# Mutating an antibody Fv against a copper chaperone

The target was a copper chaperone from Actinomycetes.

Target sequence: MDTLVLRVSGMSCGGCEQRIGAVLRRVEGVREVAADHTTGAVRVHVGSALLDRGVLAERLESAGYEVVEGTGR

Starting heavy chain (HC) and light chain (LC), each numbered sequentially: VH: QVQLVESGGGVVRPGRSLRLSCAASGFTFSSSGMNWVRQAPGKGLEWVAYIFPSGSKKYYRDSVKGRFTISRDDSKNTLYLQMNSLRTEDTAVYYCARSVQLQSPGYGYVGLPLVWGLGTTVTVSS VL: DIVMTQSPLSLSVTPGEPASISCRSSQSLSDGDVPFDLDWYLQKPGHSPQLLIYLVSNRASGVPDRFSGSGSGTEYTLKISRVEAEDVGVYYCMQSLLFPLTFGQGTKLEIK

Computed backbone of the complex, before any changes:
């Protein structure tokens, strides 16, 4: 089971953590999601090696969250 | 007072282009996501496109992808829709709409089209 | 894309009587008990759309308490407890969960 980490902007409170979790759990192969609104970090535990950051980033962006690109921070 | 004023509509033949503008005032334009939504005569609302505050990503309804381009110029507080290869089914009133994040108990901020302009009319006919 | 389906598409109501409008989504808009981005708009004759209800059940600023929203999963309802003449117009549900944003077909409300 792999863990993927993304960073997003626009996550301003604890309720956004719940919404991000709900949005990502719709992606097949996502097992657990932990989001932290104070850092913008989104940790995703996946059960499929076919899932990558690009798939998860596109889902988050489709839900209105900007994913911070760069060195993977 | 938040205001959105659309312009650039008109009557054109199929295959031609138009560029719509939306002049924004009364809020920090650069911090808002923006939408275009259209309504054909006597029909319902149809979302067309969205652009993030940073301009980093753009989303379109399938029927306009490759023909329409949403863009923004934050120095002029203006949203644009470049419409190429227009078709008769693109005939509509086009609304500019500001996404606003709203808060609810136990659920975080939500970005949705809240403030709408008055619309500008595009007619595509032979 | 998430398809939104409204019923009825038209209704005629005697002033003071209740009205109810249904909206069904092609995918669940909720995750367990967490309400999701299902919103209602009203477009009065000759006007731009205005937000009425957001996140299933929250009234937008200035919306009278005779308007209420409910639902979960794929089924959502807007209720007006006592219809007034000013409520005339077309009501749209919209999902704001994922792009592309999608509206229902609209429900035209008229006064008898």
């Amino acid at each position: 089971m792999d863990t993927l980490v993304l960073r997003v902007s626009g996550m301003s409170c604890g309720g956004c953590e719940q919404r991000i979790g709900a949005v990502l759990r719709r992606v097949e192969g996502v097992r657990e999601v932990a989001a932290d609104h104070t850092t913008g970090a989104v940790r995703v535990h996946v059960g499929s090696a076919l899932l990558d950051r690009g798939v998860l980033a596109e889902r988050l962006e489709s839900a209105g969250y900007e994913v911070v690109e760069g060195t993977g921070r | 007072q938040v205001q959105l004023v659309e312009s650039g509509g008109g009557v054109v033949r199929p295959g031609r282009s138009l560029r719509l503008s939306c002049a924004a005032s009364g809020f920090t334009f650069s911090s808002s996501g923006m939408n275009w939504v259209r309504q054909a005569p006597g029909k319902g609302l149809e979302w067309v496109a969205y652009i993030f505050p940073s301009g980093s990503k753009k989303y379109y309804r399938d029927s306009v992808k490759g023909r329409f381009t949403i863009s923004r110029d934050d120095s002029k507080n203006t949203l644009y829709l470049q419409m190429n290869s227009l078709r008769t089914e693109d005939t509509a009133v086009y609304y500019c709409a500001r996404s606003v994040q709203l808060q609810s108990p136990g659920y975080g901020y939500v970005g949705l089209p809240l403030v709408w302009g008055l619309g500008t009319t595009v007619t595509v006919s032979s | 894309d998430i398809v939104m389906t409204q019923s009825p598409l038209s209704l005629s109501v005697t002033p003071g009587e209740p009205a109810s409008i249904s909206c069904r989504s092609s995918q669940s808009l909720s995750d367990g008990d967490v309400p999701f981005d299902l919103d209602w708009y009203l477009q009065k004759p000759g006007h731009s759309p205005q937000l009425l209800i957001y996140l299933v059940s929250n009234r937008a600023s200035g919306v009278p308490d005779r308007f209420s929203g409910s639902g979960s999963g794929t089924e959502y309802t807007l209720k007006i407890s006592r219809v007034e003449a000013e409520d005339v117009g077309v009501y749209y549900c919209m999902q704001s969960l994922l792009f592309p944003l999608t509206f229902g077909q609209g429900t035209k409300l008229e006064i008898k």

None of these binders was made or assayed, so all structures and binding effects are predictions.

## Round 1: LC L29K and L98R

LC L29K in CDR-L1 and L98R in CDR-L3 were predicted to destabilize the complex. In the parent, LC L29 grazed target R26, and LC L98 rested against target S62 and A63. The variant could not be placed reliably, so repulsion between the new positive charges and the target's arginines was only a possibility. The starting design remained the parent.

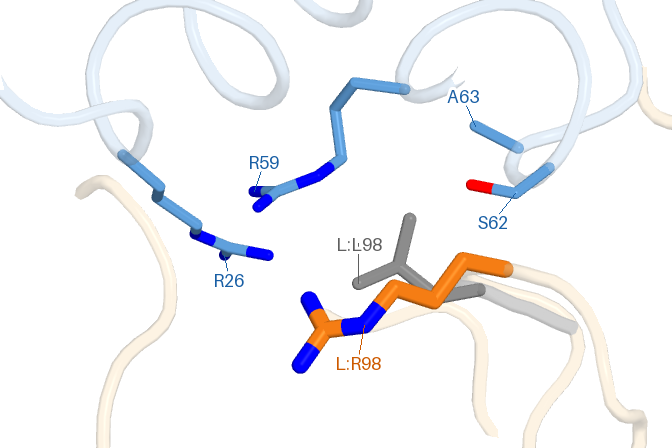
LC L98R is shown with target R26, R59, S62 and A63, with the old side chain gray, the new one orange and target residues blue. Here and below, any dashes link polar atoms that lie close in one sampled model; the text goes by what most predictions agree on, which may be fewer bonds.

## Round 2: HC K57H and LC F36E

For HC K57H in CDR-H2 with LC F36E in CDR-L1, the predicted effect was negative, and both were dropped. The lysine had formed salt bridges with target E58 and E61, while the phenylalanine covered target A22. The new pose was uncertain, but a mostly neutral histidine and a charged glutamate seemed ill suited to those roles.

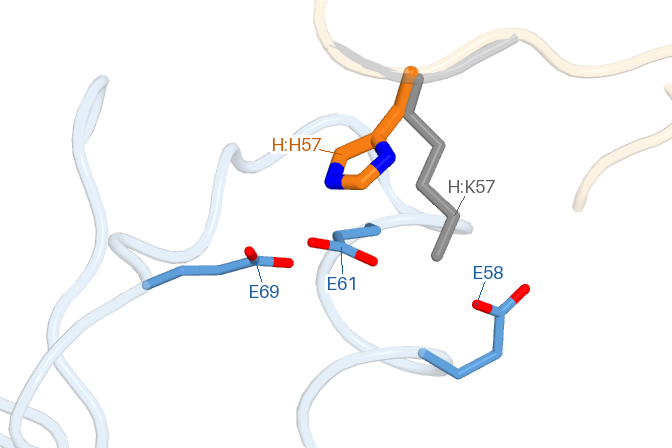
HC K57H is overlaid on the parent's pose, with target E58, E61 and E69.

## Round 3: HC L112F and LC F36L

HC L112F in CDR-H3 and LC F36L were expected to help greatly. HC L112 had made no lasting contact, whereas phenylalanine reached target R19 and Y65, plausibly because a ring can lie against both arginine and tyrosine. LC L36 still met target A22.

Elsewhere in CDR-H3, HC Q101 gained a hydrogen bond to target S12, and HC Y109 moved from target S12 and C13 to Q18. Both mutations entered the parent, their separate contributions unknown.

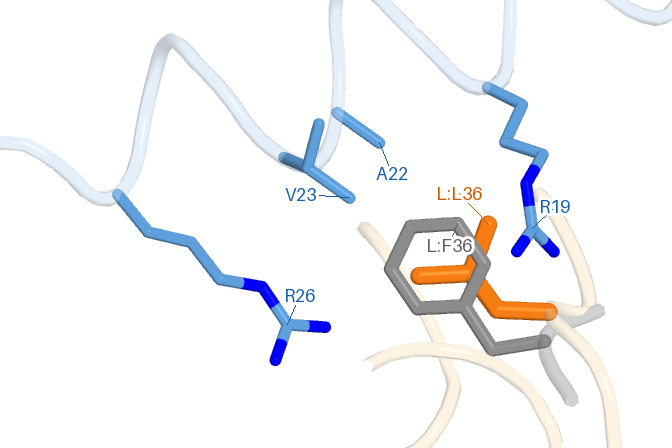
LC F36L appears with target R19, A22, V23 and R26.

## Round 4: HC V110T, HC F112V and LC L97P

Together, HC V110T, HC F112V and LC L97P were predicted to destabilize the complex severely. HC V110 had nestled against target C13, G15, C16 and R19; threonine only hydrogen-bonded to R19. Valine at HC 112 lost the ring's contacts. At LC 97, proline exchanged a backbone hydrogen bond to target R19 and contact with V23 for interactions with S62 and A63. Lost nonpolar packing was a likely cost, and the parent stood.

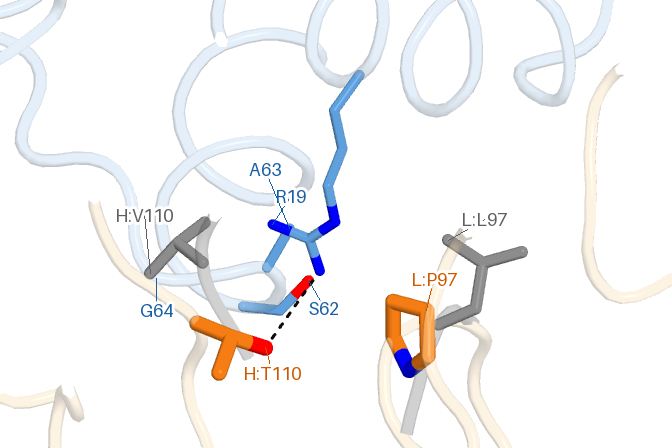
HC V110T and LC L97P are shown with target R19, S62, A63 and G64, with the parent overlaid on the new pose.

## Round 5: HC S56N, HC Y107S and LC D31E

The combination of HC S56N, HC Y107S and LC D31E had a positive predicted effect and was carried forward. The longer LC E31 kept the salt bridge to target R25 and contact with A22, and also reached R26. HC S107 brushed target Q18, where tyrosine had held no steady contact. HC N56 gave up serine's hydrogen bond to target E66, so its contacts offered no explanation for a gain.

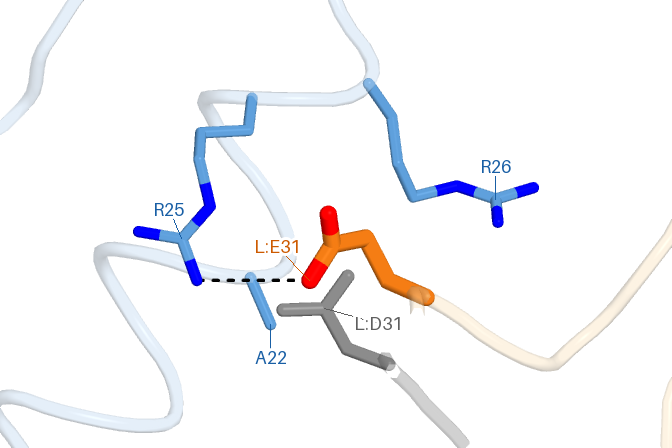
LC D31E is drawn with target A22, R25 and R26.

## Round 6: LC S30D and L36Q

LC S30D and L36Q were expected to hurt badly, and neither was kept. LC D30 preserved the backbone hydrogen bond to target R26, but LC Q36 lost leucine's light contact with target A22 and R26. The salt bridge from LC E31 to target R25 also disappeared, suggesting that the added polarity disturbed how CDR-L1 met this helix.

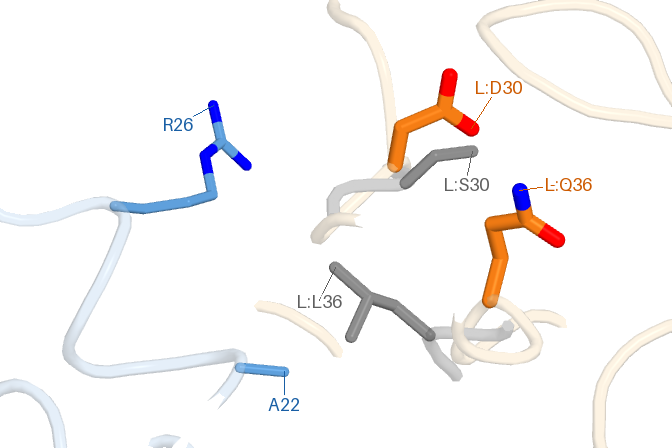
LC S30D and L36Q appear with target A22 and R26.

## Round 7: HC F112S and LC S30G

With HC F112S and LC S30G, the predicted effect was strongly negative. Serine only skimmed target R19, where the ring had covered R19 and Y65, and glycine lost the backbone hydrogen bond to target R26. New hydrogen bonds elsewhere apparently could not compensate, and the pair was discarded. As in round 4, a smaller HC 112 accompanied a large setback.

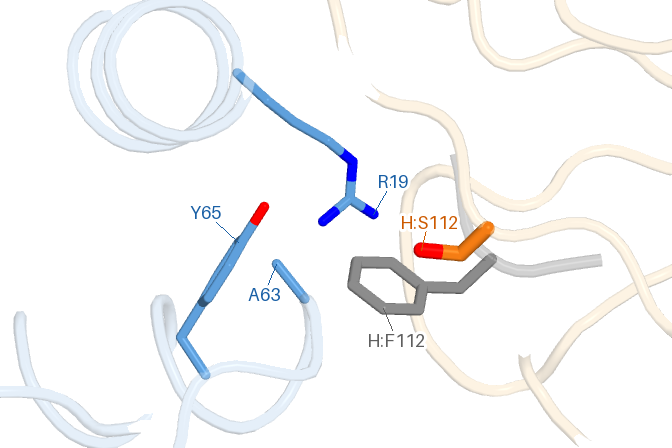
HC F112S is shown with target R19, A63 and Y65.

## Round 8: HC Y59L and LC L98I

HC Y59L and LC L98I were expected neither to help nor to hurt, leaving the parent unchanged. HC 59 lost its hydrogen bond to target E61, and LC 98 went from packing against target R59 to glancing contacts with R26, R59 and S62. Backbone hydrogen bonds gained from LC S96 and L97 to target R19 may have offset these losses.

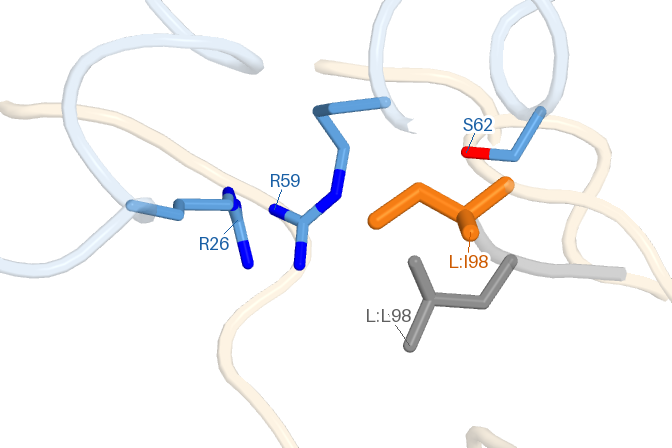
LC L98I is drawn with target R26, R59 and S62.

## Round 9: LC S28D, E31W and F99T

LC S28D, E31W and F99T were predicted to destabilize the complex and were set aside. Tryptophan still lay against target A22 and R26 but could not form the salt bridge to R25. LC D28 retained its backbone bond to target R26, and LC T99 added hydrogen bonding to target S62. The missing charge pair was a plausible cause, though it was not isolated.

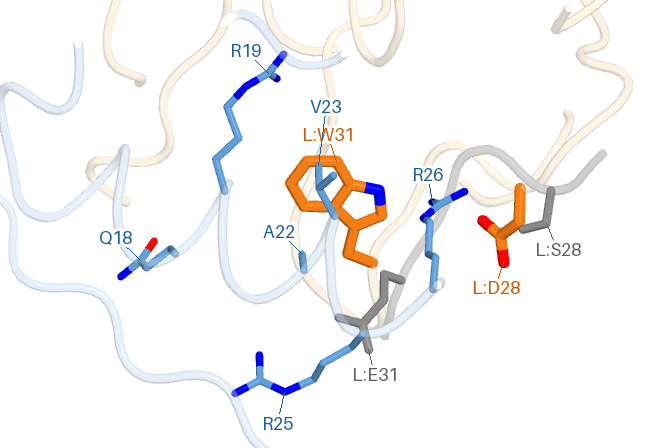
LC E31W and S28D appear with target residues including A22, R25 and R26.

## Round 10: HC N56S and Q101N

HC N56S and Q101N had a large negative predicted effect, so the parent was retained. Serine recovered its hydrogen bond to target E66. However, HC N101, one methylene shorter than glutamine, no longer bonded to target S12, and LC contacts with target R26 thinned. Side-chain reach at HC 101 may therefore have mattered.

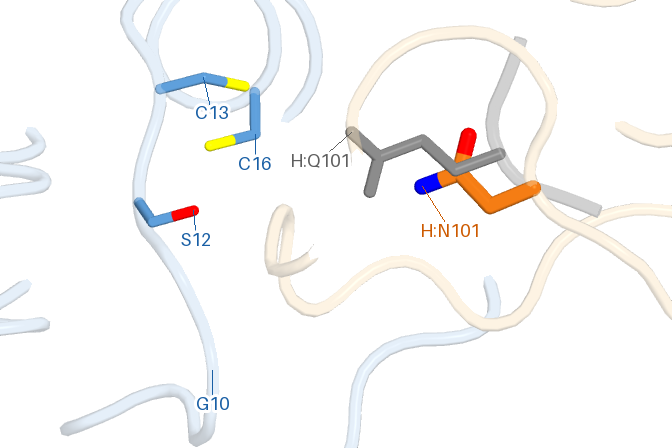
HC Q101N is shown with target G10, S12, C13 and C16.

## Round 11: HC F52H and LC S28D

Pairing HC F52H with LC S28D was expected to hurt substantially. HC F52 had spanned target E61, G64, Y65 and E66. Histidine covered only the last two, although it hydrogen-bonded to the target E66 backbone. Since LC 28 kept its backbone bond to target R26, the smaller, more polar ring was the likelier cause. Neither mutation advanced.

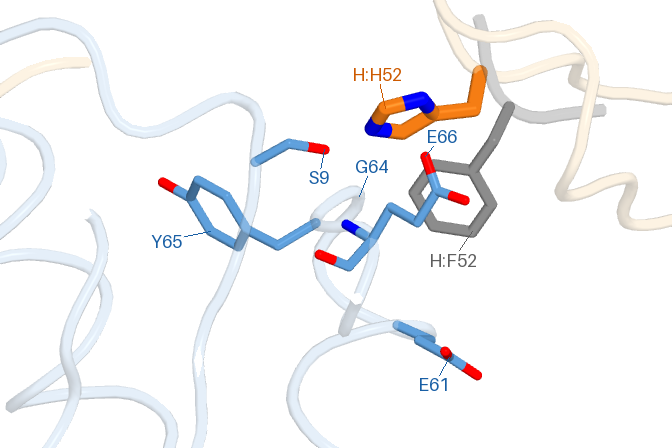
HC F52H is drawn with target S9, E61, G64, Y65 and E66.

## Round 12: HC F112W and P113G

HC F112W and P113G were predicted to stabilize the complex, giving a new parent. Tryptophan lay against target R19 but no longer Y65, and HC 113 had no steady contact before or after. Nearby, HC S107 gained a backbone hydrogen bond to target Q18, HC Y109 met target R19, and HC V110 met target C13. The larger ring and flexible glycine may together have let CDR-H3 settle more closely.

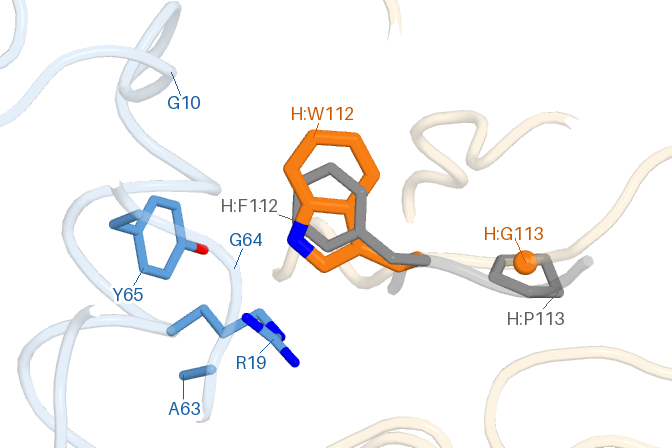
HC F112W and P113G appear with target G10, R19, A63, G64 and Y65.

## Round 13: HC S54P and K57R

For HC S54P and K57R, the predicted effect was sharply negative, and both were rejected. Arginine preserved the salt bridge to target E61 and added packing against E61 and E66. Proline, lacking a hydroxyl, lost serine's hydrogen bond to target E66. That loss, or proline's constraint on the CDR-H2 backbone, seemed the more likely problem.

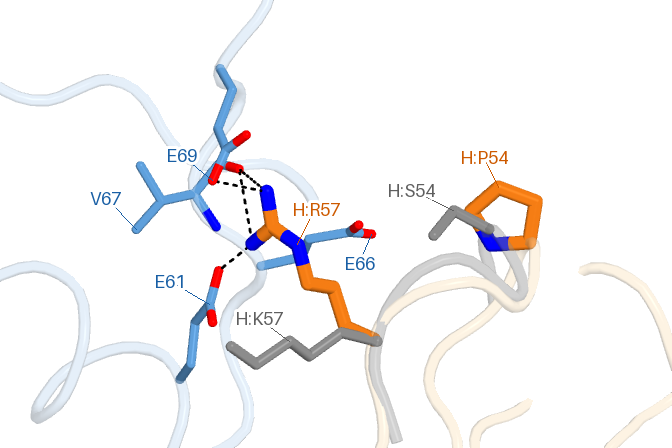
HC K57R and S54P are shown with target E61, E66, V67 and E69.

## Round 14: HC W112D and LC L98Q

HC W112D and LC L98Q were expected to hurt, and the parent stayed. Aspartate replaced ring packing with a salt bridge to target R19. Glutamine hydrogen-bonded to target R26 and R59 but gave up leucine's contacts with S62 and A63. The CDR-H3 contacts gained in round 12 also vanished. Polar groups must shed water to pair, so the new bonds may not have repaid the lost packing.

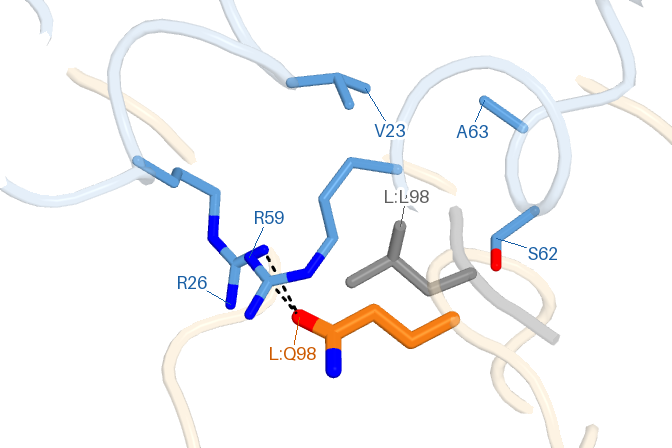
LC L98Q is drawn with target V23, R26, R59, S62 and A63.

## Round 15: HC N56S and S107Y

The reversions HC N56S and S107Y were predicted to destabilize the complex and were not adopted. Either residue at HC 56 only grazed target E66, while tyrosine at HC 107 lost the backbone hydrogen bond to target Q18. A small side chain there perhaps let the loop approach the helix.

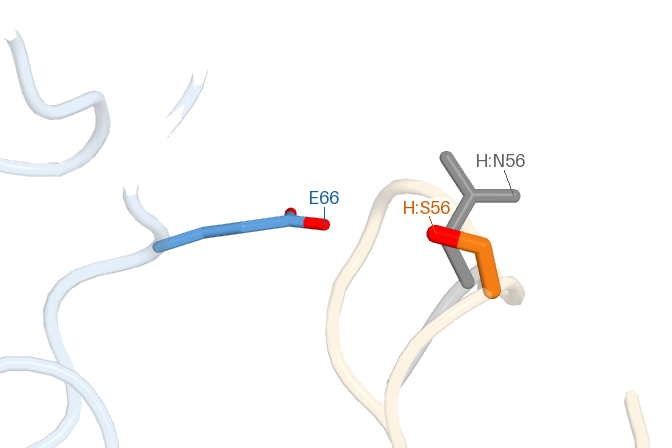
HC N56S appears with target E66.

## Round 16: HC K57E, HC V110Y and LC E31W

HC K57E, HC V110Y and LC E31W were expected to hurt severely. Charge reversal at HC 57 turned a salt bridge with target E61 into a likely repulsion. HC Y110 bonded to the backbone of target G10 but lost valine's packing and backbone hydrogen bond with target G15. LC W31 again forfeited the salt bridge to target R25. Any of these could have contributed, and none was kept.

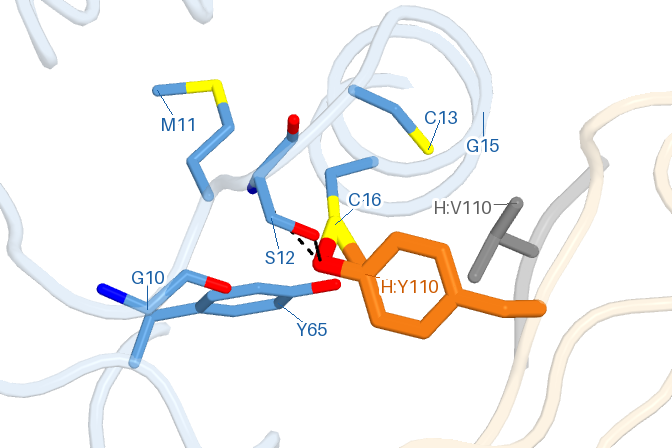
HC V110Y is shown with target residues including G10, C13, G15 and C16.

## Round 17: HC F52D and G108A

HC F52D with G108A had a strongly negative predicted effect and was dropped. Aspartate lost all of the ring's contacts with target E61, G64, Y65 and E66, probably being too small and too acidic for that patch. Alanine gained packing against target Q18, but hydrogen bonds from HC S54, Q101 and S107 were lost.

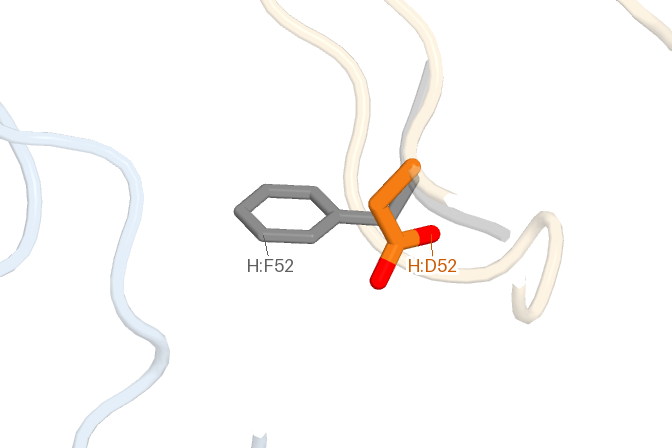
HC F52D is shown with the parent overlaid on the new pose and no target residue near enough to draw.

## The final design

The best design came from round 12 and was predicted to bind far better than the start, with a confidently modelled interface. It carried HC S56N, Y107S, L112W and P113G, plus LC D31E and F36L.

Final sequences: VH: QVQLVESGGGVVRPGRSLRLSCAASGFTFSSSGMNWVRQAPGKGLEWVAYIFPSGNKKYYRDSVKGRFTISRDDSKNTLYLQMNSLRTEDTAVYYCARSVQLQSPGSGYVGWGLVWGLGTTVTVSS VL: DIVMTQSPLSLSVTPGEPASISCRSSQSLSEGDVPLDLDWYLQKPGHSPQLLIYLVSNRASGVPDRFSGSGSGTEYTLKISRVEAEDVGVYYCMQSLLFPLTFGQGTKLEIK

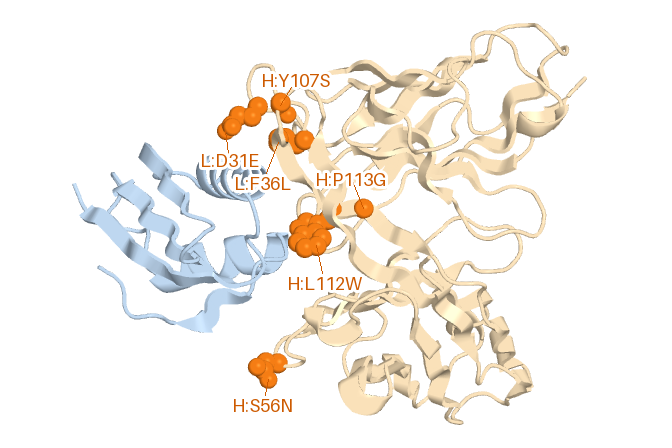
The final complex is shown with the target pale blue, the binder pale orange and side chains that differ from the start as orange spheres.

## What this target wanted from a binder

Mutations always came in groups, so preferences at single positions were inferences.

In CDR-H3, the predictions favored a large aromatic at HC 112 against target R19, best as tryptophan beside HC G113. They also favored valine at HC 110 against target C13, G15 and C16, glutamine at HC 101 reaching target S12, and serine at HC 107 near target Q18.

Against the acidic patch of target E61 and E66, they favored a nonpolar ring at HC 52, a hydroxyl at HC 54, asparagine at HC 56 and lysine at HC 57.

Along the target's helices, they favored glutamate at LC 31 for target R25 and aliphatic side chains at LC 36 and 98. The final model also held target R19 through a salt bridge from LC D37, which was never varied, and backbone bonds from LC S96 and L97.

The predictions argued against shrinking HC 112, shortening HC 101, introducing proline at HC 54 or LC 97, breaking the salt bridges to target R25 and E61, and making the nonpolar contact positions polar, even where new hydrogen bonds appeared.